Redesigning a small helical binder against a WIYLD domain

The target was a WIYLD domain-containing protein from the BOP clade, a large group of grasses, and the sequence used here may be only one domain of it. The binder was a minibinder, a single chain of 92 residues built from helices and short loops. Both the structures and the outcomes described below were computed, not measured, so whether any of these designs really binds is unknown.

Target sequence: MPRQRPKKGERRIDAAIDHFTPMGYATADVRAVVKKLLQVVYGGNDGWPFLEEDSYRVVQEALFEKQEQEDHQQQPHPHPQSHDAMKEV

Starting binder, the first parent sequence: PGRAELERLLAGYSPEKAAEARRRVEALLAGLSPEERERILIIIVRFVRSASPETSEEKRRRMVLDTARRAGFSDEIGEELNRTIQFLIENQ

The predicted pose of the binder on its target:
Amino acid sequence: MPRQRPKKGERRIDAAIDHFTPMGYATADVRAVVKKLLQVVYGGNDGWPFLEEDSYRVVQEALFEKQEQEDHQQQPHPHPQSHDAMKEV
Amino acid sequence: PGRAELERLLAGYSPEKAAEARRRVEALLAGLSPEERERILIIIVRFVRSASPETSEEKRRRMVLDTARRAGFSDEIGEELNRTIQFLIENQ
């Protein structure tokens, strides 16, 4: 079914998601990385051509950096086996 | 659709380089499940298409290895995946 032409940002984010989700990336992670890059690095939606350059290279690199940060902050066993009461005030 | 994307990528290579790439890819896919093969094929295509002189070979290797681990592959498969991706980049 043909869609109405979406707002400029909506079509571009869908394309980015379609690029990365087949590799196993979550839609939420792609959205978060794209939002952060546009807001923090490029100062707004004028940054889209930079995100799209080189087949989304900058987005791929940001996803890598996000994964590394999460790996450094997480343990292989994030919940130790403890029999202590967990809901103490 | 991973195979179709790989063949589209390889259409830009000389027939000799495309044949060598296929041999490397088939060796990498040996012993993998259909779901694993599909994910490997997509990862290859995406990394080759995103290649840039601005990303060092060493950083790209780290990215490939980290992506492979996230996708559930051993470090051995990740290293071979990186070697295959690097072959494709060098012979574009």

The site on the target combined greasy and charged surface. One side held H19, F20, P22 and M23 in a helix, followed by G24 and Y25 in a loop. The other held D54 and S55 in a loop, then R57, Q60, E61, F64, E65, Q67 and E68 in a helix. A partner therefore met exposed hydrophobic side chains, a row of acids (E61, E65, E68) and one prominent base, R57.

The starting binder met this surface with its third and fourth helices and the loop between them. On helix 3, I42 lay against the target's P22, F47 against M23, and R46 against both H19 and M23, with a hydrogen bond to the backbone of H19. S50 and, in the loop, S52 touched the target's R57, while E54 formed a salt bridge with it and T55 hydrogen-bonded to E61. On helix 4, K59 and R62 paired with the acids E65 and E68, and M63 and D66 leaned on F64. T67 touched M23 and hydrogen-bonded to Y25, and R70 contacted Y25, Q67 and D29.

The first round tested T67F in helix 4. The mutant ranked lower than the parent sequence, which was kept. In the parent, T67 sat against the target's M23 and hydrogen-bonded to Y25. The model gave no trustworthy placement for F67, so its new contacts could not be read. A likely reason is that phenylalanine, bulky and without a hydroxyl, could not replace that hydrogen bond.

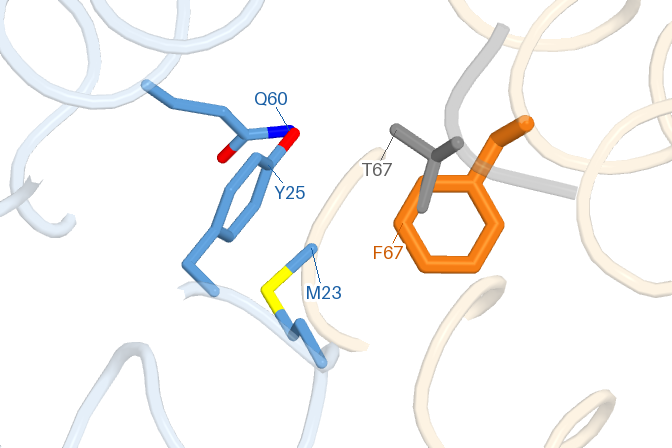
Close-up of T67F, with the old side chain in gray, the new one in orange and the target's M23, Y25 and Q60 in blue. Only one of the repeated predictions is pictured each time, with dashes for its possible hydrogen bonds; some don't hold up in repeat predictions, and the text doesn't count them.

The second round combined F47L in helix 3 with M63W in helix 4. The pair ranked about level with the parent sequence, which stayed in place. L47 kept the contact with the target's M23 and added one with Q60, while W63 touched the same Q60, E61 and F64 as the methionine had. Elsewhere, binder residues E54 and T55 lost their polar links to R57 and E61. Gains and losses may have offset each other, but the two mutations were not separated.

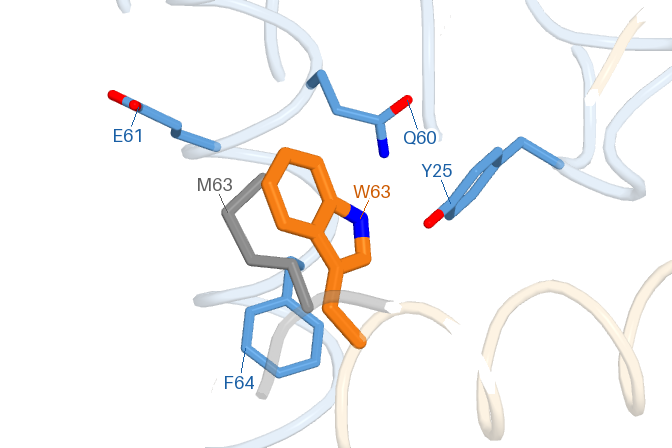
Close-up of M63W beside the target's Y25, Q60, E61 and F64.

The third round tried I42E in helix 3. The modelled interaction got weaker, and the parent sequence was retained. I42 had rested against the target's P22, one hydrophobic side chain on another. No reliable position emerged for E42. The probable problem was placing a charged carboxylate where a greasy contact had been.

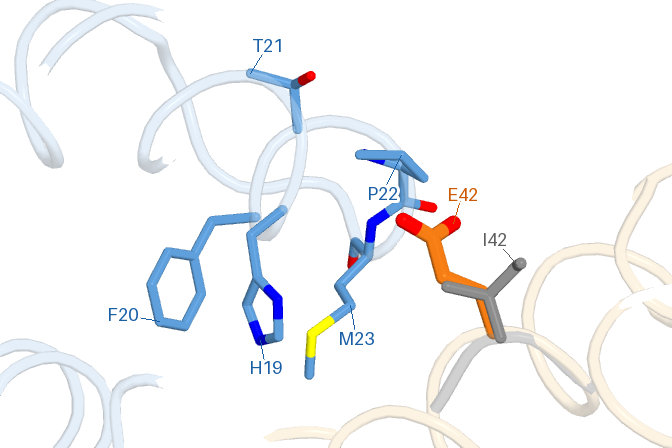
Close-up of I42E, the variant laid onto the earlier design's pose, with the target's H19, F20, T21, P22 and M23.

The fourth round replaced an acid with a small polar residue, D66S, in helix 4. It was predicted to boost binding, so S66 was carried into the new parent sequence. Both the aspartate and the serine touched the target's F64, so the listed contact did not change. Serine's lack of charge may simply have suited the aromatic ring, and the acidic residues near it, better than a carboxylate did.

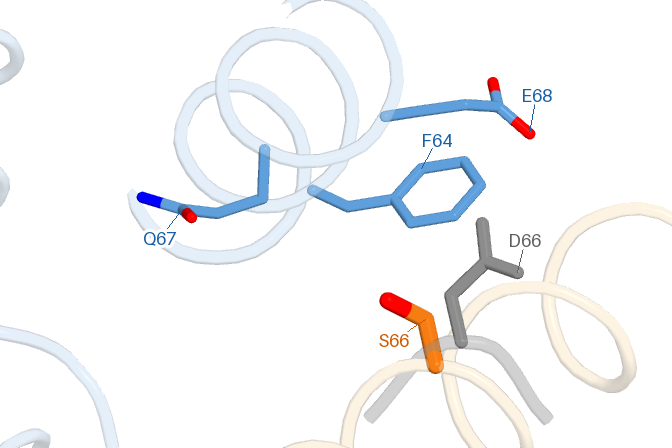
Close-up of D66S beside the target's F64, Q67 and E68.

The next round made R62F, also in helix 4. The mutant ranked far lower, and the parent sequence was unchanged. R62 had done two jobs, lying along the target's F64 and forming a salt bridge with E68. F62 had no dependable modelled position. Phenylalanine could in principle have met F64, but it carries no charge to pair with E68, which probably contributed to the large drop.

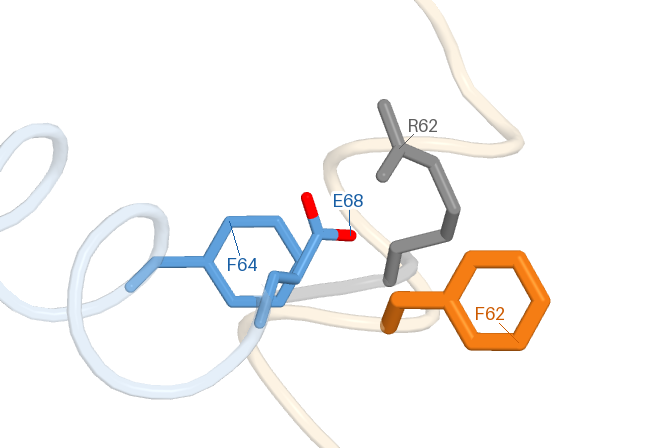
Close-up of R62F with the target's F64 and E68.

Round six turned to the edge of helix 3 with R39N. The modelled interaction became weaker, and R39 was kept. Arginine had only grazed the target's P22, and asparagine did no more. The one recorded loss was at a distance, where the binder's T67 no longer hydrogen-bonded to Y25. These contacts offer little explanation for the result.

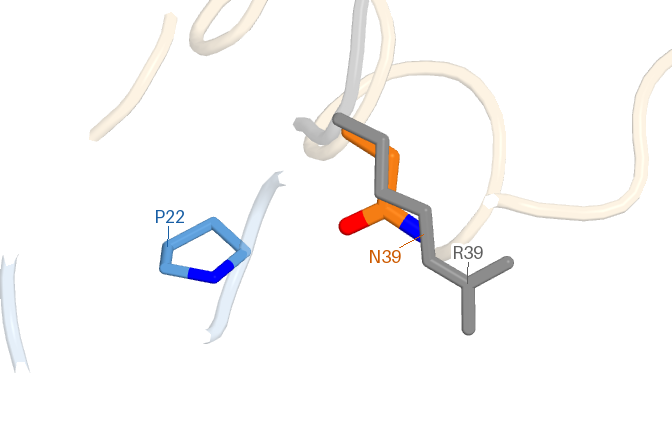
Close-up of R39N near the target's P22.

Round seven paired S50H in helix 3 with R70K in helix 4. Together they were predicted to diminish binding by a wide margin, so neither was adopted. H50 still touched the target's R57 and also reached Q60. K70 kept Y25 and a hydrogen bond to Q67, gained a salt bridge with D29, and lost its broader contact with Q67. On paper this was no poorer a set of contacts, so they do not account for the drop, and the round cannot say which mutation was responsible.

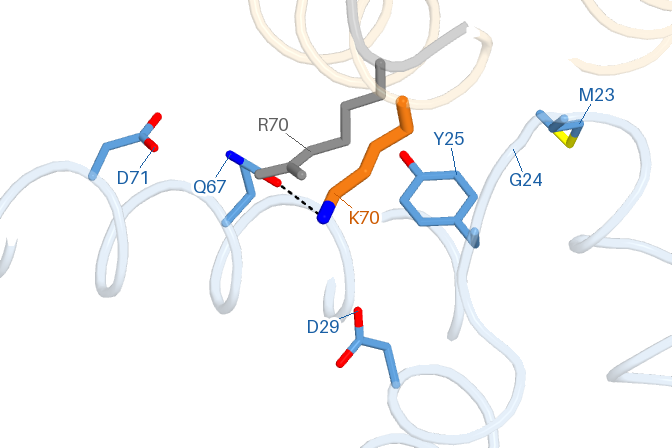
Close-up of R70K with the target's M23, G24, Y25, D29, Q67 and D71.

Round eight joined I42D in helix 3 to another R70K. The double mutant ranked lower, and the parent sequence stood. In this parent I42 only skimmed the target's P22 and M23, and D42 held no steady contact at all. K70 touched G24 and Y25 and kept its hydrogen bond to Q67. Elsewhere, the binder's I43 came away from M23 and T67 lost its bond to Y25. A charged aspartate facing hydrophobic P22 and M23 was a plausible part of the trouble, though the share of each mutation remained unknown.

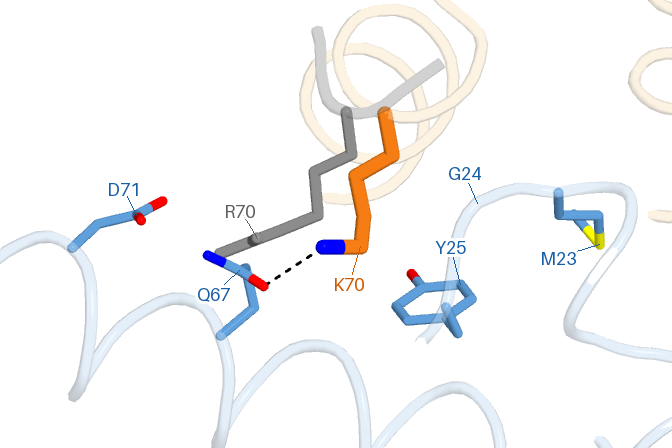
Close-up of R70K with the target's M23, G24, Y25, Q67 and D71.

Round nine tested R46Y, in the middle of helix 3. The mutant ranked far lower, leaving the parent sequence as it was. R46 was well engaged, hydrogen-bonding to both the side chain and the backbone of the target's H19 and lying against H19 and M23. The model could not place Y46 with confidence. Tyrosine may have failed to recover the arginine's hydrogen bonds, but without a usable pose that remained a guess.

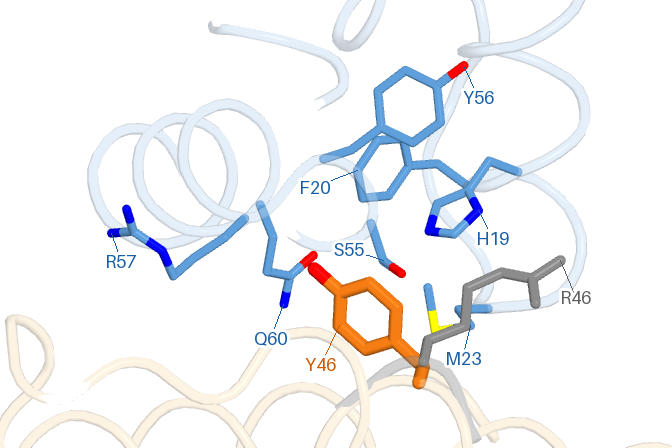
Close-up of R46Y with the target's H19, F20, M23, S55, Y56, R57 and Q60.

Round ten changed two neighbors in helix 4, S66W and T67I. The pair was predicted to diminish binding severely, and the parent sequence was kept. S66 had touched the target's F64, while T67 had touched M23 and hydrogen-bonded to Y25. Neither replacement had a reliable modelled position. Both were larger and less polar than what they replaced, so crowding was possible, but the two effects could not be told apart.

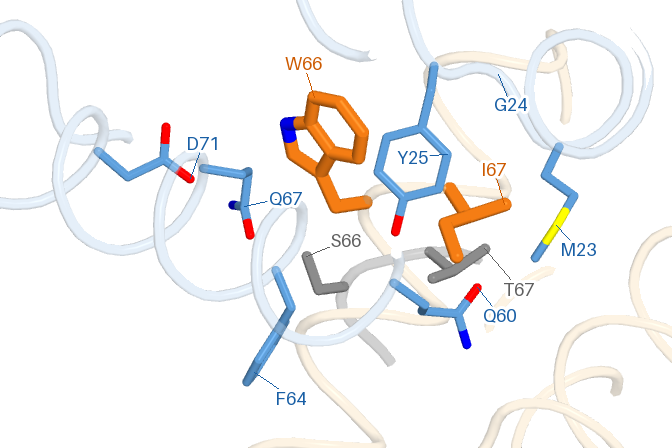
Close-up of S66W and T67I with the target's M23, G24, Y25, Q60, F64, Q67 and D71.

Round eleven returned to position 39 with R39Q. The modelled interaction got stronger, and Q39 joined S66 in the parent sequence. Where R39 had only brushed the target's P22, Q39 hydrogen-bonded to the backbone of P22 and rested against M23. Glutamine's uncharged amide, on a longer side chain than asparagine's, probably suited this spot because it could reach that backbone.

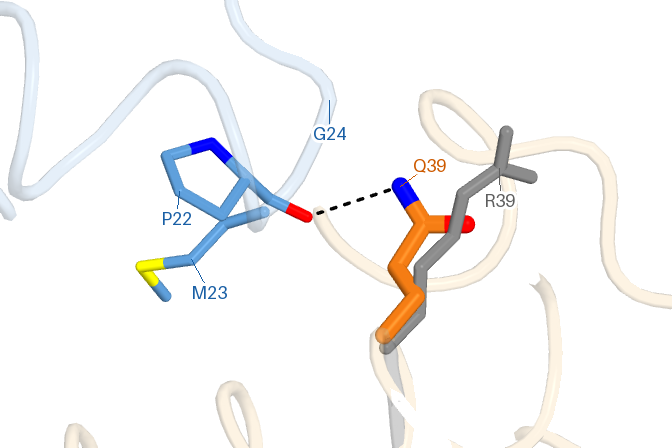
Close-up of R39Q with the target's P22, M23 and G24.

Round twelve tried S66H in helix 4. It ranked lower, and S66 was retained. H66 kept the contact with the target's F64 and added one with Q67, while the binder's Q39 drifted off M23. The extra local contact did not translate into a better prediction. Histidine's larger ring may have fitted less comfortably than serine in this position.

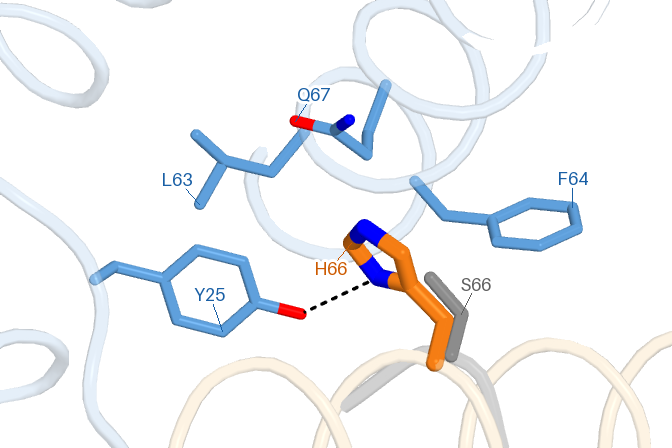
Close-up of S66H with the target's Y25, L63, F64 and Q67.

Round thirteen made R62M in helix 4. The mutant was predicted to bind less well, and R62 stayed. M62 still lay against the target's F64, but the salt bridge with E68 was gone, as expected for a side chain without charge. In other parts of the interface, the binder's R70 gained contact with G24 and Q39 lost contact with M23. The missing charge pair was the likeliest reason for the decline.

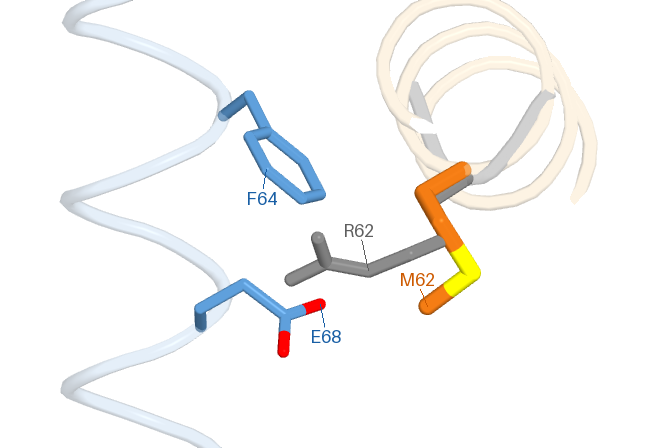
Close-up of R62M with the target's F64 and E68.

Round fourteen tested R49L, near the end of helix 3. There was no clear change in rank, and the parent sequence was kept. Both arginine and leucine only grazed the target's D54 and S55. Several other contacts shifted: the binder's Q39 left M23, R46 lost its hydrogen bond to the H19 side chain, and R70 exchanged contact with Q67 for contact with G24. With so little touching at position 49 itself, a small effect was reasonable.

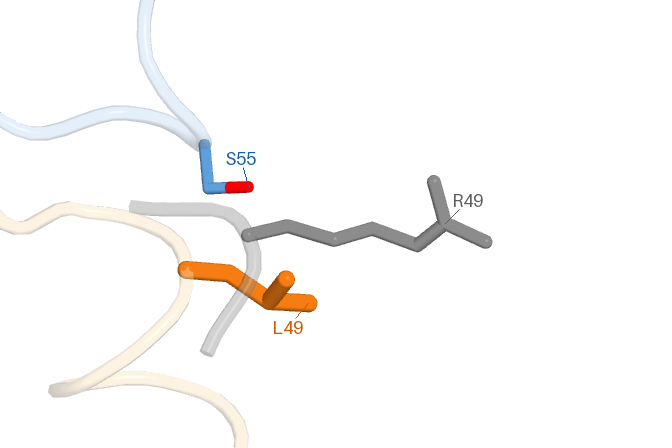
Close-up of R49L near the target's S55.

Round fifteen combined I43G in helix 3 with S52T in the following loop. The double mutant ranked far lower, and the parent sequence was unchanged. I43 had rested against the target's M23, and S52 against R57. Neither new residue could be placed reliably. Glycine has no side chain with which to cover M23, and it also tends to loosen a helix, but the round did not isolate that from the loop mutation.

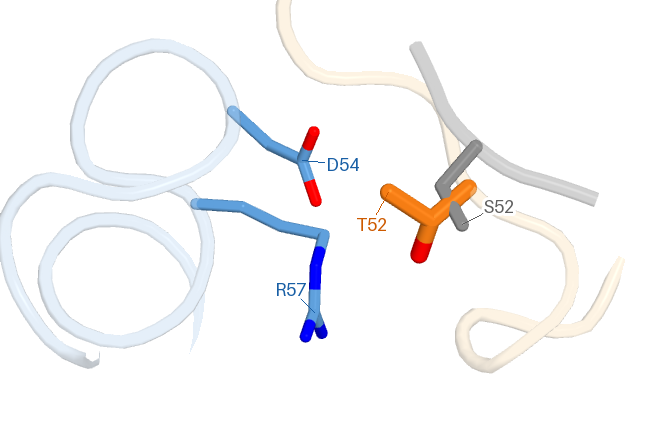
Close-up of S52T with the target's D54 and R57.

Round sixteen went back to position 46 with R46M. Binding was predicted to fall sharply, so R46 was kept. M46 still touched the target's H19 and M23, yet both hydrogen bonds to H19 vanished. The binder's Q39 and I43 also lost M23, and T67 lost its bond to Y25. Because the greasy contacts at position 46 survived, the loss of polar bonding probably mattered.

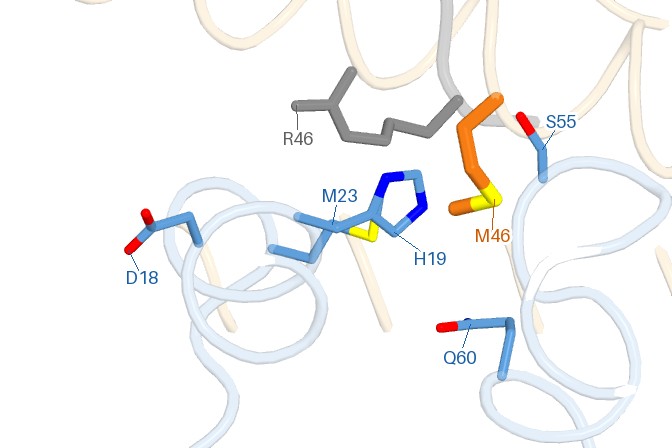
Close-up of R46M with the target's D18, H19, M23, S55 and Q60.

Round seventeen made A71Q, late in helix 4. It ranked about the same, and the parent sequence was retained. A71 had scarcely met the target's M23, whereas Q71 touched it and hydrogen-bonded to the backbone of P22. Those were the very contacts the binder's Q39 gave up, and I43 also lost M23. One glutamine seemed to have taken over the other's role, which would explain the lack of net gain.

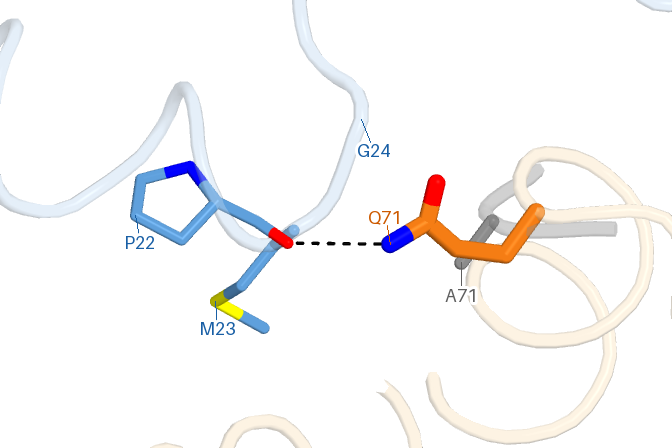
Close-up of A71Q with the target's P22, M23 and G24.

Round eighteen changed two positions in helix 3, Q39F and R46H. The pair ranked higher, and both mutations entered the parent sequence. F39 kept contact with the target's M23 but gave up the hydrogen bond to the P22 backbone. H46 hydrogen-bonded to H19 and Q60 and touched F20, M23 and Q60. Some contacts disappeared: F47 with M23, M63 with Q60, and the bond from T67 to Y25. Histidine, both polar and aromatic, plausibly suited this mixed patch, but the improvement belonged to the pair and could not be divided.

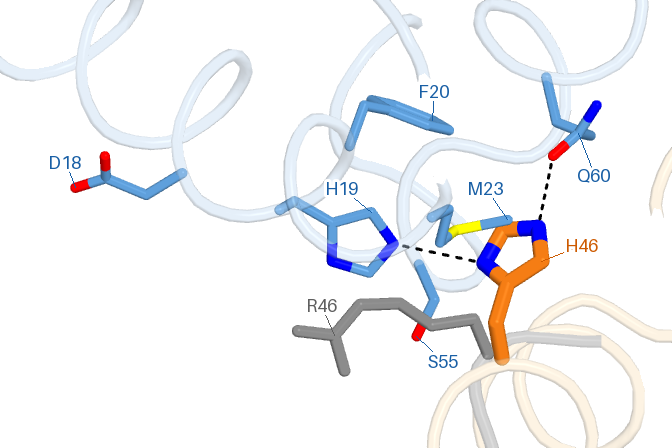
Close-up of R46H with the target's D18, H19, F20, M23, S55 and Q60.

Round nineteen cut a long side chain down with R70A in helix 4. The mutant ranked far lower, and R70 was kept. In this parent, R70 hydrogen-bonded to the target's Q67 and to the backbone of G24 while lying against Y25 and Q67. A70 kept only Y25. Elsewhere, F39 moved from M23 to P22, T67 touched M23, and K59 lost a salt bridge with E61. Alanine is too short and nonpolar to replace arginine's hydrogen bonds, which probably explains much of the loss.

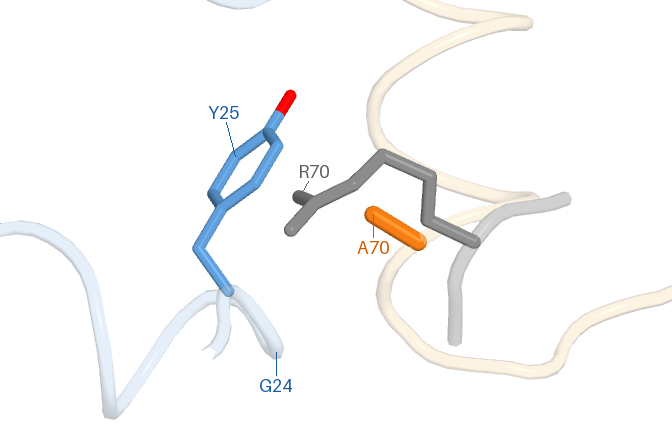
Close-up of R70A, the old binder laid onto the new pose, with the target's G24 and Y25.

The overall best design was therefore the parent sequence that came out of round eighteen, carrying R39F, R46H and D66S relative to the start. It ranked far higher than the starting binder, and its interface was modelled with confidence.

Final binder: PGRAELERLLAGYSPEKAAEARRRVEALLAGLSPEEREFILIIIVHFVRSASPETSEEKRRRMVLSTARRAGFSDEIGEELNRTIQFLIENQ

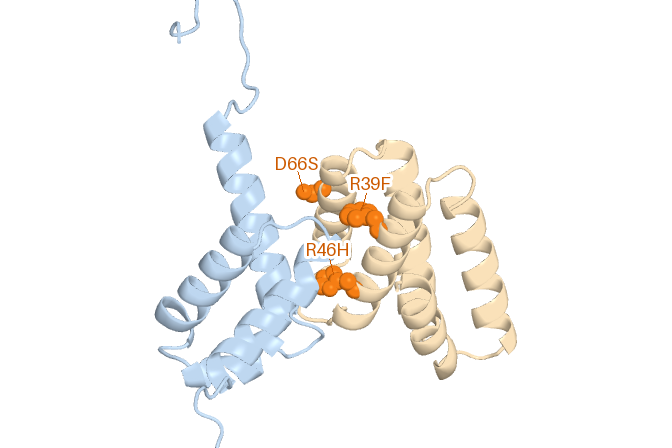
The whole final complex, with the target in pale blue, the binder in pale orange and the side chains that differ from the start shown as orange spheres.

Taken together, the predictions favor a binder that treats this target as two linked surfaces. Against P22 and M23, they favor hydrophobic side chains at binder positions 42 and 43. Glutamate at 42 ranked lower, as did aspartate in a pair, and glycine at 43 fared badly alongside a loop mutation. At position 39, glutamine beat arginine, asparagine did not, and phenylalanine did well only in company with H46. Position 46 seems to need polar bonding to H19 as well as contact with its neighbors: methionine lost the bonds and ranked far lower, tyrosine also failed, and histidine succeeded together with F39.

Along the acidic helix, the predictions favor a positive charge at position 62, where it can pair with E68 while covering F64. Both uncharged replacements ranked lower. K59, facing E61 and E65, and E54, facing R57, follow the same logic of opposite charges, although neither was mutated. Position 70 favors arginine for its reach to G24, Y25 and Q67; alanine was much poorer, and lysine appeared only in pairs that ranked lower.

Position 66 favors something small and uncharged beside F64: serine outranked both aspartate and histidine, and tryptophan failed in a pair. Bulk is also a risk at position 67, where phenylalanine ranked lower, though isoleucine was tried only with that tryptophan. Positions 49 and 71 looked tolerant of the single changes tried. What to avoid, then, is acid against P22, loss of charge opposite E68, and large side chains near F64. An added contact is no guarantee either, since several mutants gained one and still ranked no higher.